Scientist: The target is a serine/threonine protein kinase from Pseudomonadota, possibly just one domain of it: MVSAASHWGDWRDAPGLDPQAHQPVEEAIRHVGRQMAEFGQSPQHYGLIHADLRLTNLLLHRGETRVIDFDDCGMGWYLHDLAAAISFVEHHASAPQWIENWLRGYEQVAHISDRELAIVPAMLIQRRIQLTAWVGSHRETEMARSLGDAWSSDTVRLCQRYLAGAALPVGV

The starting binder is a nanobody: QVQLVESGGGLVQAEGSLRLSCLVSGDSFDFLALGWYRQAPGKQREFVARILYFGNTHYADSVRGRFTISKDNSKKTLYLQMGSLQPEDTAVYYCRLIAFSGYWGQGTQVTVSS

The two are predicted to dock like this:
């Protein structure tokens, strides 16, 4: 799941993260891990076969289309798609509104349980940490350079807000 | 620390109306969703309505059109306006802050007489 050695790299390598900032991120990773383990207790909520096969599974299954951004295509349920939808801009002041609009749209076609709503903060932080690892391993790309050092500092602030119990650890 | 305190329950005749309030106290009123739940005698607690941070609402089918959820952020208060009440609405109504740790109020009794 979320770890220091994710398949995109090590989040510690992201530019702008000093060693003092590592502890909040490490604690957030552990907290997210516990919440995701508890959330995964019901098989009805996890199953790649019910994900949007046109987006992730079709791309990987056919092997014809290349995805330059590896951001969690095929990572599971629509809650992962929520976190993916605001990739790299979780700190944006409008992120809370984007999340609520996504949830409103999703509820037009599917039910969202209390457990699903309660796990949204963990999903957002998990995704942000994965992206931070990606930035660390892709420093030379224009995308990673364009984010700047403040982007990584914002990751730490989002993790701290998550650990303090913020309902939406987004928007700094 | 977050506390949720419901009020406004009571006895009401069928087809009547009632307004529940839930005062949210604590360091933060920063949450994705607040909700109302109910538990009738001998039944499991069930969803009634919820409201998201910016005001988007969702209702259980059994109450849609009859109940209205709202909140007042300045007063840190969640409301449930219940109309066209039926005996089947008789239950203890709970306020909840929808988060992983989950915070519940103590509940307020609503009894609808026929």
């Amino acid at each position: 799941m979320v770890s220091a050695a994710s398949h995109w790299g090590d989040w510690r390598d992201a530019p702008g993260l000093d060693p003092q900032a590592h502890q909040p991120v490490e604690e957030a990773i552990r907290h997210v891990g516990r919440q995701m383990a508890e959330f995964g207790q019901s098989p009805q909520h996890y199953g790649l076969i019910h994900a949007d096969l046109r987006l992730t599974n079709l791309l990987l299954h056919r092997g014809e289309t290349r995805v330059i951004d590896f951001d969690d295509c095929g990572m599971g349920w629509y809650l992962h798609d929520l976190a993916a939808a605001i990739s790299f801009v979780e700190h944006h002041a409008s992120a809370p509104q984007w999340i609520e609009n996504w949830l409103r749209g999703y509820e037009q076609v599917a039910h969202i349980s209390d457990r699903e709503l309660a796990i949204v903060p963990a999903m957002l932080i998990q995704r942000r940490i994965q992206l931070t690892a990606w930035v660390g391993s892709h420093r030379e790309t224009e995308m990673a350079r364009s984010l700047g050092d403040a982007w990584s500092s914002d990751t730490v602030r989002l993790c701290q807000r998550y650990l303090a119990g913020a309902a939406l650890p987004v928007g700094v | 620390q977050v506390q949720l305190v419901e009020s406004g329950g009571g006895l009401v005749q069928a087809e009547g109306s009632l307004r529940l309030s839930c005062l949210v106290s604590g360091d933060s009123f920063d949450f994705l969703a607040l909700g109302w739940y109910r538990q009738a005698p001998g039944k499991q607690r069930e969803f009634v309505a919820r409201i998201l941070y910016f005001g988007n609402t969702h209702y259980a089918d059994s109450v849609r059109g009859r109940f209205t959820i709202s909140k007042d952020n300045s007063k840190k208060t969640l409301y449930l306006q219940m109309g066209s009440l039926q005996p089947e609405d008789t239950a203890v109504y709970y306020c909840r802050l929808i988060a992983f740790s989950g915070y519940w109020g103590q509940g307020t009794q609503v009894t609808v007489s026929s």

How does it sit?

Colleague: Mostly against helices. Its CDR2 residues 53 to 56 hydrogen-bond through their backbone to target E100, while its R50 and R96 form salt bridges with target E107 and D114. In CDR1, D30 pairs with target R161 and L32 rests on a hydrophobic patch. Numbering is sequential along each chain, with no antibody scheme. All structures and outcomes here are computed, and none is measured.

Scientist: The first step is R50S. What happens?

Colleague: The calculation strongly disfavors it. Besides reaching target E107, the arginine hydrogen-bonds to the I112 backbone and lies against L117. Serine is short and uncharged, so it probably cannot replace those links, and the variant has no reliable placement.

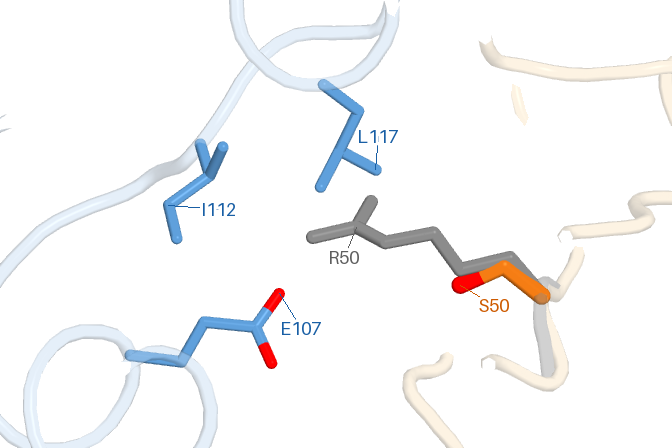
R50S overlaid on the earlier pose near target E107, I112 and L117, with the old side chain gray, the new one orange and target residues blue. The close-ups each come from a single predicted structure, whose polar contacts are dashed; the text goes by what most predictions agree on, which may be fewer bonds.

Scientist: What about F54D/R96H?

Colleague: That pair is heavily disfavored. Binder F54 covers target P96, Q97 and E100, so aspartate would put a negative charge near a glutamate. Histidine at 96 would likely give up the salt bridge to target D114. No dependable pose emerges, and this step cannot separate the two swaps.

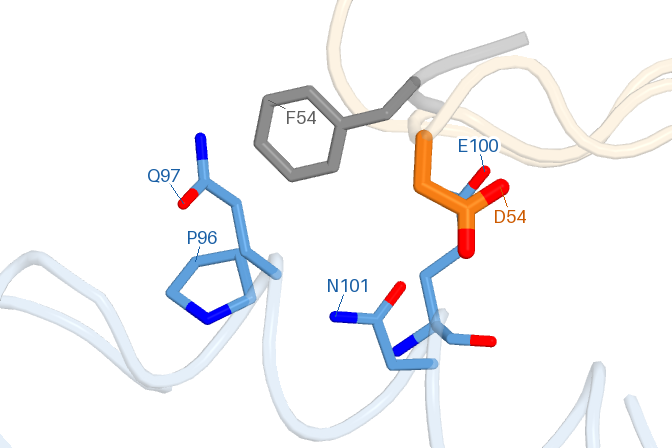
F54D overlaid on the earlier pose, with target P96, Q97, E100 and N101.

Scientist: And L32G, in CDR1?

Colleague: The calculation is indifferent. The leucine nestles among target L103, L117, V120 and L168, whereas glycine only grazes A167. Binder I98 gains packing against target D114, which may offset some of the loss. The starting design remains the reference, our best so far.

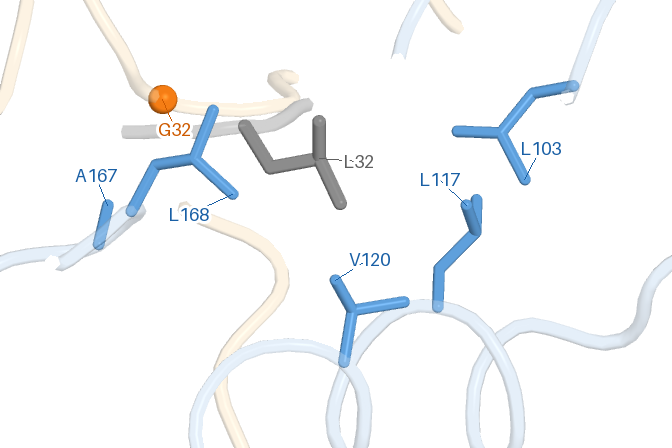
L32G with target L103, L117, V120, A167 and L168.

Scientist: How does N56E/A99L fare?

Colleague: It is disfavored by a wide margin. Binder N56 sits by target E100 and R104, and A99 just brushes target A118. Glutamate might be repelled by E100, or leucine might crowd CDR3, but without a trustworthy pose both are guesses.

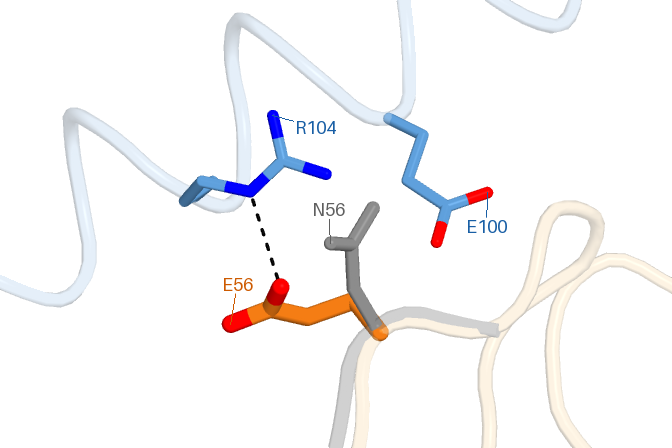
N56E beside target E100 and R104.

Scientist: What does I98N do in CDR3?

Colleague: The calculation comes down firmly against it. The isoleucine makes only light contact with target D114, L117 and A118, yet with asparagine the binder finds no convincing position. Perhaps a polar amide is poorly suited to that partly hydrophobic spot.

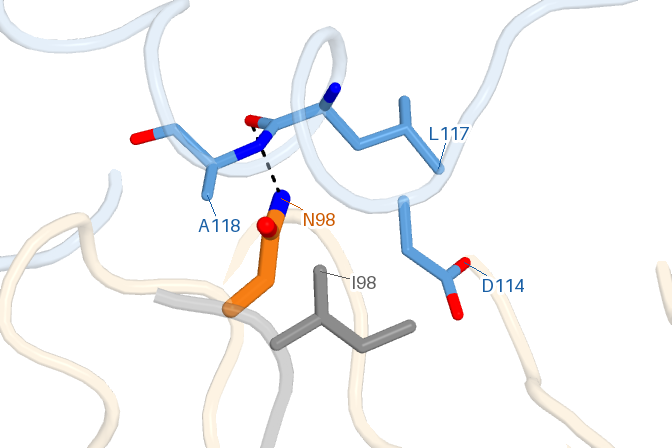
I98N with target D114, L117 and A118.

Scientist: Next is F31I/F100Y.

Colleague: It comes out about even. Binder I31 leans more fully on target A167 than phenylalanine does. Binder Y100 keeps target Q35 and hydrogen-bonds to E38, but loses the packing against E38 and I119. Gains and losses may cancel, and neither swap is kept.

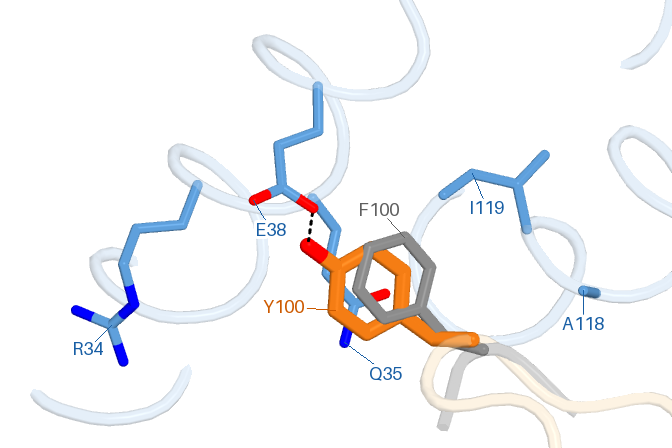
F100Y with target R34, Q35, E38, A118 and I119.

Scientist: What comes of N56S/I98V?

Colleague: This step is favored by the calculation. Binder S56 keeps the backbone bond to target E100 and the contact with R104, adding another hydrogen bond and packing with E100. Binder V98 settles against target D114, L117 and A118, although L32 loses target L103. Smaller side chains may allow a closer fit, but neither swap can take sole credit. Both enter the reference.

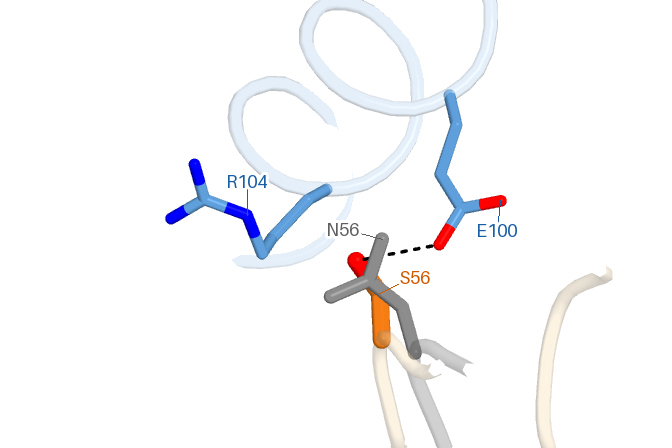
N56S beside target E100 and R104.

Scientist: And R96H by itself?

Colleague: There is no appreciable change. Histidine replaces the salt bridge to target D114 with a hydrogen bond and packing, so a polar partner seems sufficient. That casts suspicion on F54D in the earlier pair, though the reference has changed since then. R96 stays.

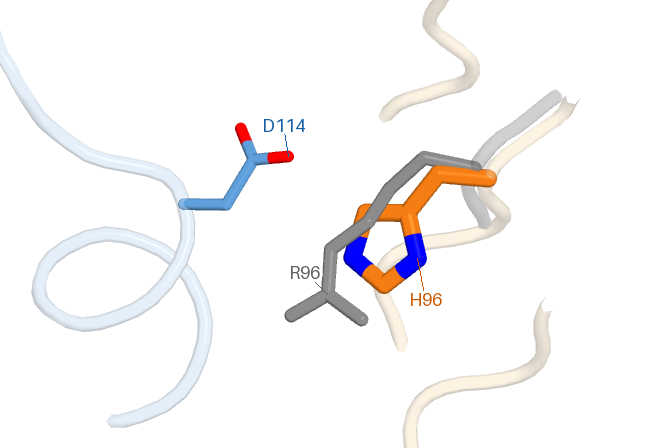
R96H beside target D114.

Scientist: How about A99S?

Colleague: The calculation favors it, so it joins the reference. In the preceding reference, the alanine rests on target A167, while serine merely skims A118. Binder F100 also loses contacts with target Y162 and G165. These changes do not explain the improvement.

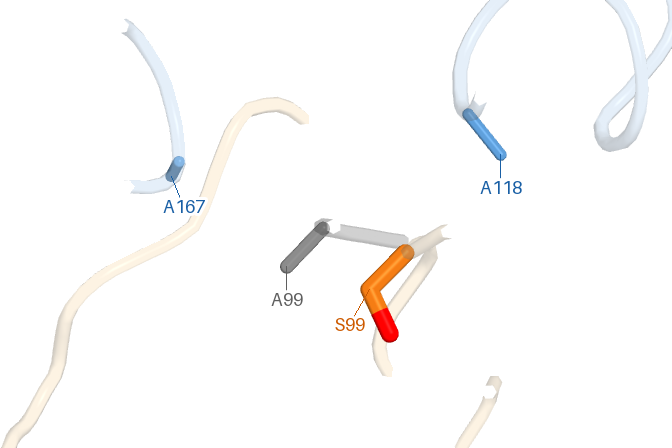
A99S with target A118 and A167.

Scientist: Then F100Q?

Colleague: It is favored, and carried forward. The phenylalanine lies against target Q35, E38 and I119. Glutamine instead reaches P121, Y162 and G165, and hydrogen-bonds to the backbone of Y162 and A166. Its amide can pair with main-chain groups as a phenyl ring cannot, which plausibly accounts for the gain.

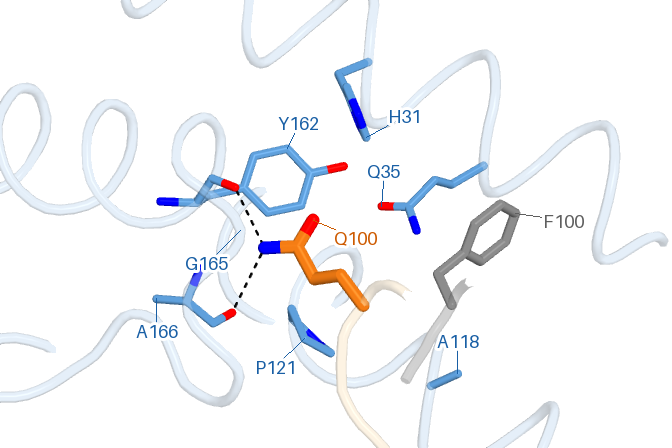
F100Q with target residues including Q35, P121, Y162, G165 and A166.

Scientist: What is the verdict on D30L/G55A?

Colleague: Strongly disfavored. In this reference, binder D30 hydrogen-bonds to the backbone of target A167 and presses against that residue. Leucine's side chain cannot make the bond and hardly reaches it. Binder A55 retains its backbone bond to target E100, so the visible loss is at 30, though the alanine may contribute.

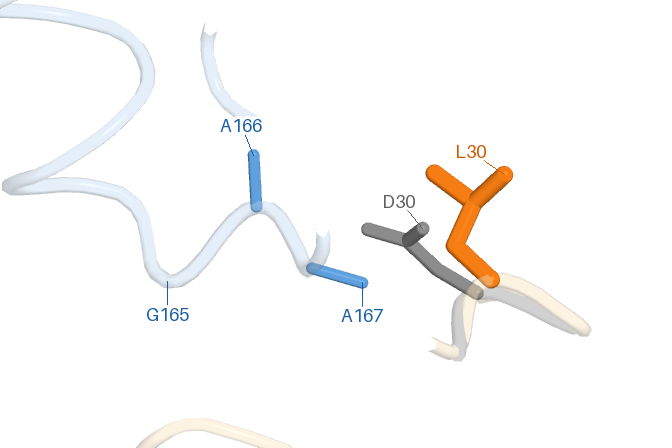
D30L near target G165, A166 and A167.

Scientist: And F54L?

Colleague: The calculation disfavors it sharply. Leucine keeps the same contacts with target P96, Q97 and E100, but the surroundings shift. Binder F31 gains target P96 and binder Y53 gains target L103 and L168, while binder D30 and L32 let go of target A167 and L117, respectively. The aromatic ring may help hold the neighboring loops in place.

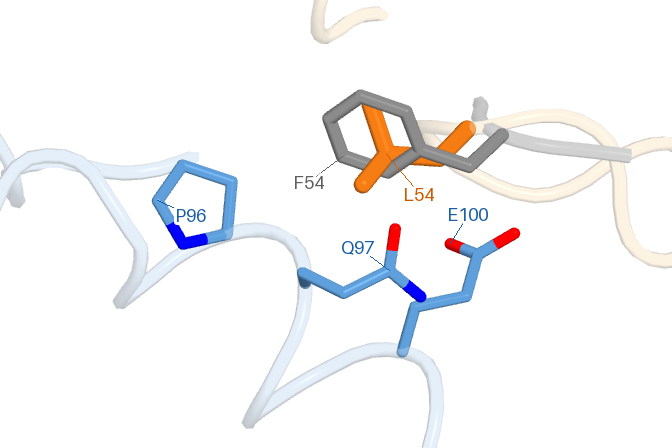
F54L with target P96, Q97 and E100.

Scientist: What does D30G give?

Colleague: A result far below the reference in the calculation. Glycine has no lasting target contact, so the bond to target A167 disappears, and binder S56 loses its packing against target R104. As a single swap, this points to the aspartate itself mattering, perhaps as an anchor for CDR1.

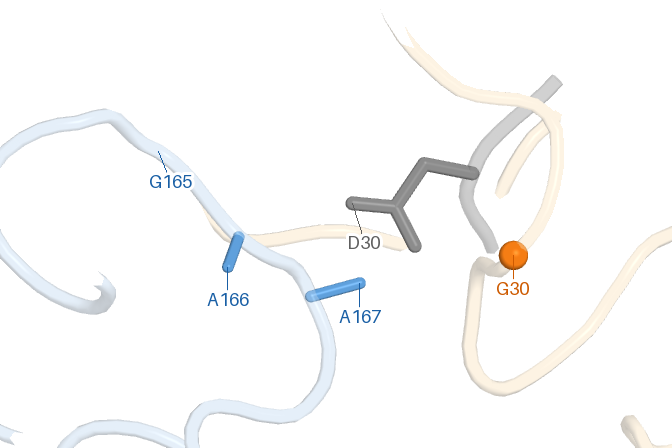
D30G near target G165, A166 and A167.

Scientist: How is A33I judged?

Colleague: It is greatly disfavored. Isoleucine makes fuller contact with target L117 than alanine does, but binder L32 loses that same residue and D30 comes away from target A167. The shift resembles the one with F54L. The extra bulk probably displaces CDR1, costing more than the new contact provides.

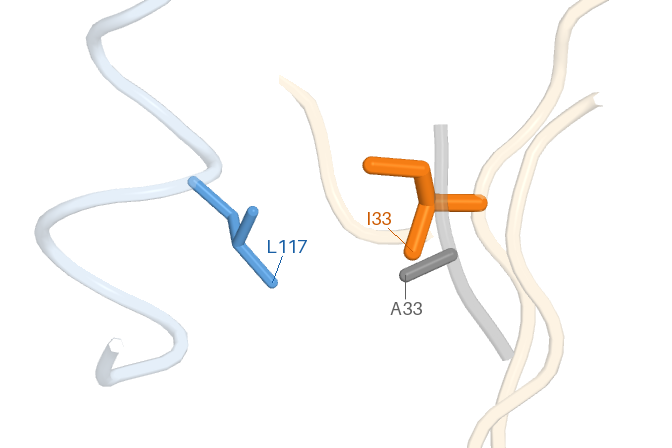
A33I beside target L117.

Scientist: What about D30T/S99V?

Colleague: The calculation weighs heavily against the pair. Binder T30 scarcely touches target A167 and lacks the hydrogen bond. Binder V99 rests on A167, as S99 does in this reference. Elsewhere, binder R50 loses its bond to target I112, H58 its contact with target E107, and Q100 its contact with target P121. Losing the aspartate is a likely cause, but valine could share the blame.

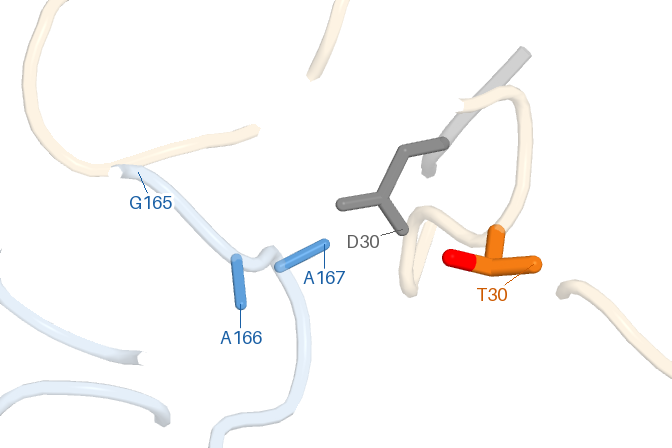
D30T near target G165, A166 and A167.

Scientist: And L32I/G102L?

Colleague: The pair is favored and becomes the reference. Binder I32 keeps target L117 and L168, trading V120 for P121 and A167. At binder position 102, glycine has no stable contact, whereas leucine lies across target D114, R115 and A118. That added surface is an appealing explanation, but neither swap appears alone.

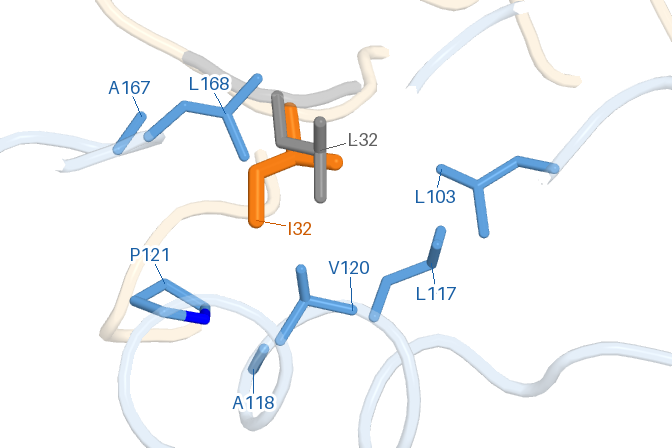
L32I with target residues including L117, V120, P121, A167 and L168.

Scientist: Which design is best overall?

Colleague: The one carrying L32I/N56S/I98V/A99S/F100Q/G102L. The calculation favors it greatly over the start and models its interface with confidence, though real binding is unknown. Its sequence is: QVQLVESGGGLVQAEGSLRLSCLVSGDSFDFIALGWYRQAPGKQREFVARILYFGSTHYADSVRGRFTISKDNSKKTLYLQMGSLQPEDTAVYYCRLVSQSLYWGQGTQVTVSS

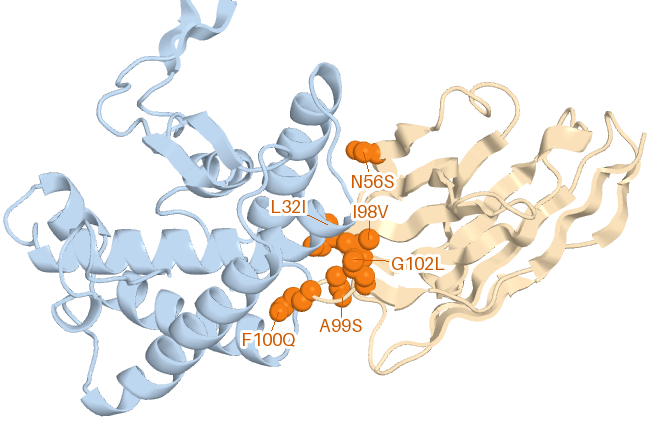
The final complex, with the target pale blue, the binder pale orange and side chains that differ from the start as orange spheres.

Scientist: So what does this target want from a binder?

Colleague: The predictions favor polar partners for its acidic residues. Binder R50 reaches both target E107 and D114 in the final model, with Y37 and R96 also engaging D114, although histidine is tolerated at 96. Around target E100, they favor the CDR2 backbone bonds with phenylalanine at binder position 54. For the backbone from target Y162 to A167, they favor binder D30 and Q100, and serine is preferred to alanine at 99 for unclear reasons.

Binder I32, V98 and L102 supply aliphatic packing around target L117 and A118, and S56 adds hydrogen bonds to target E100 and R104, though these all arrive in paired swaps. The predictions argue against shortening binder R50 to serine, replacing D30 or F54, enlarging A33, or putting asparagine at 98. An added contact is worth little if it pulls the existing anchors away.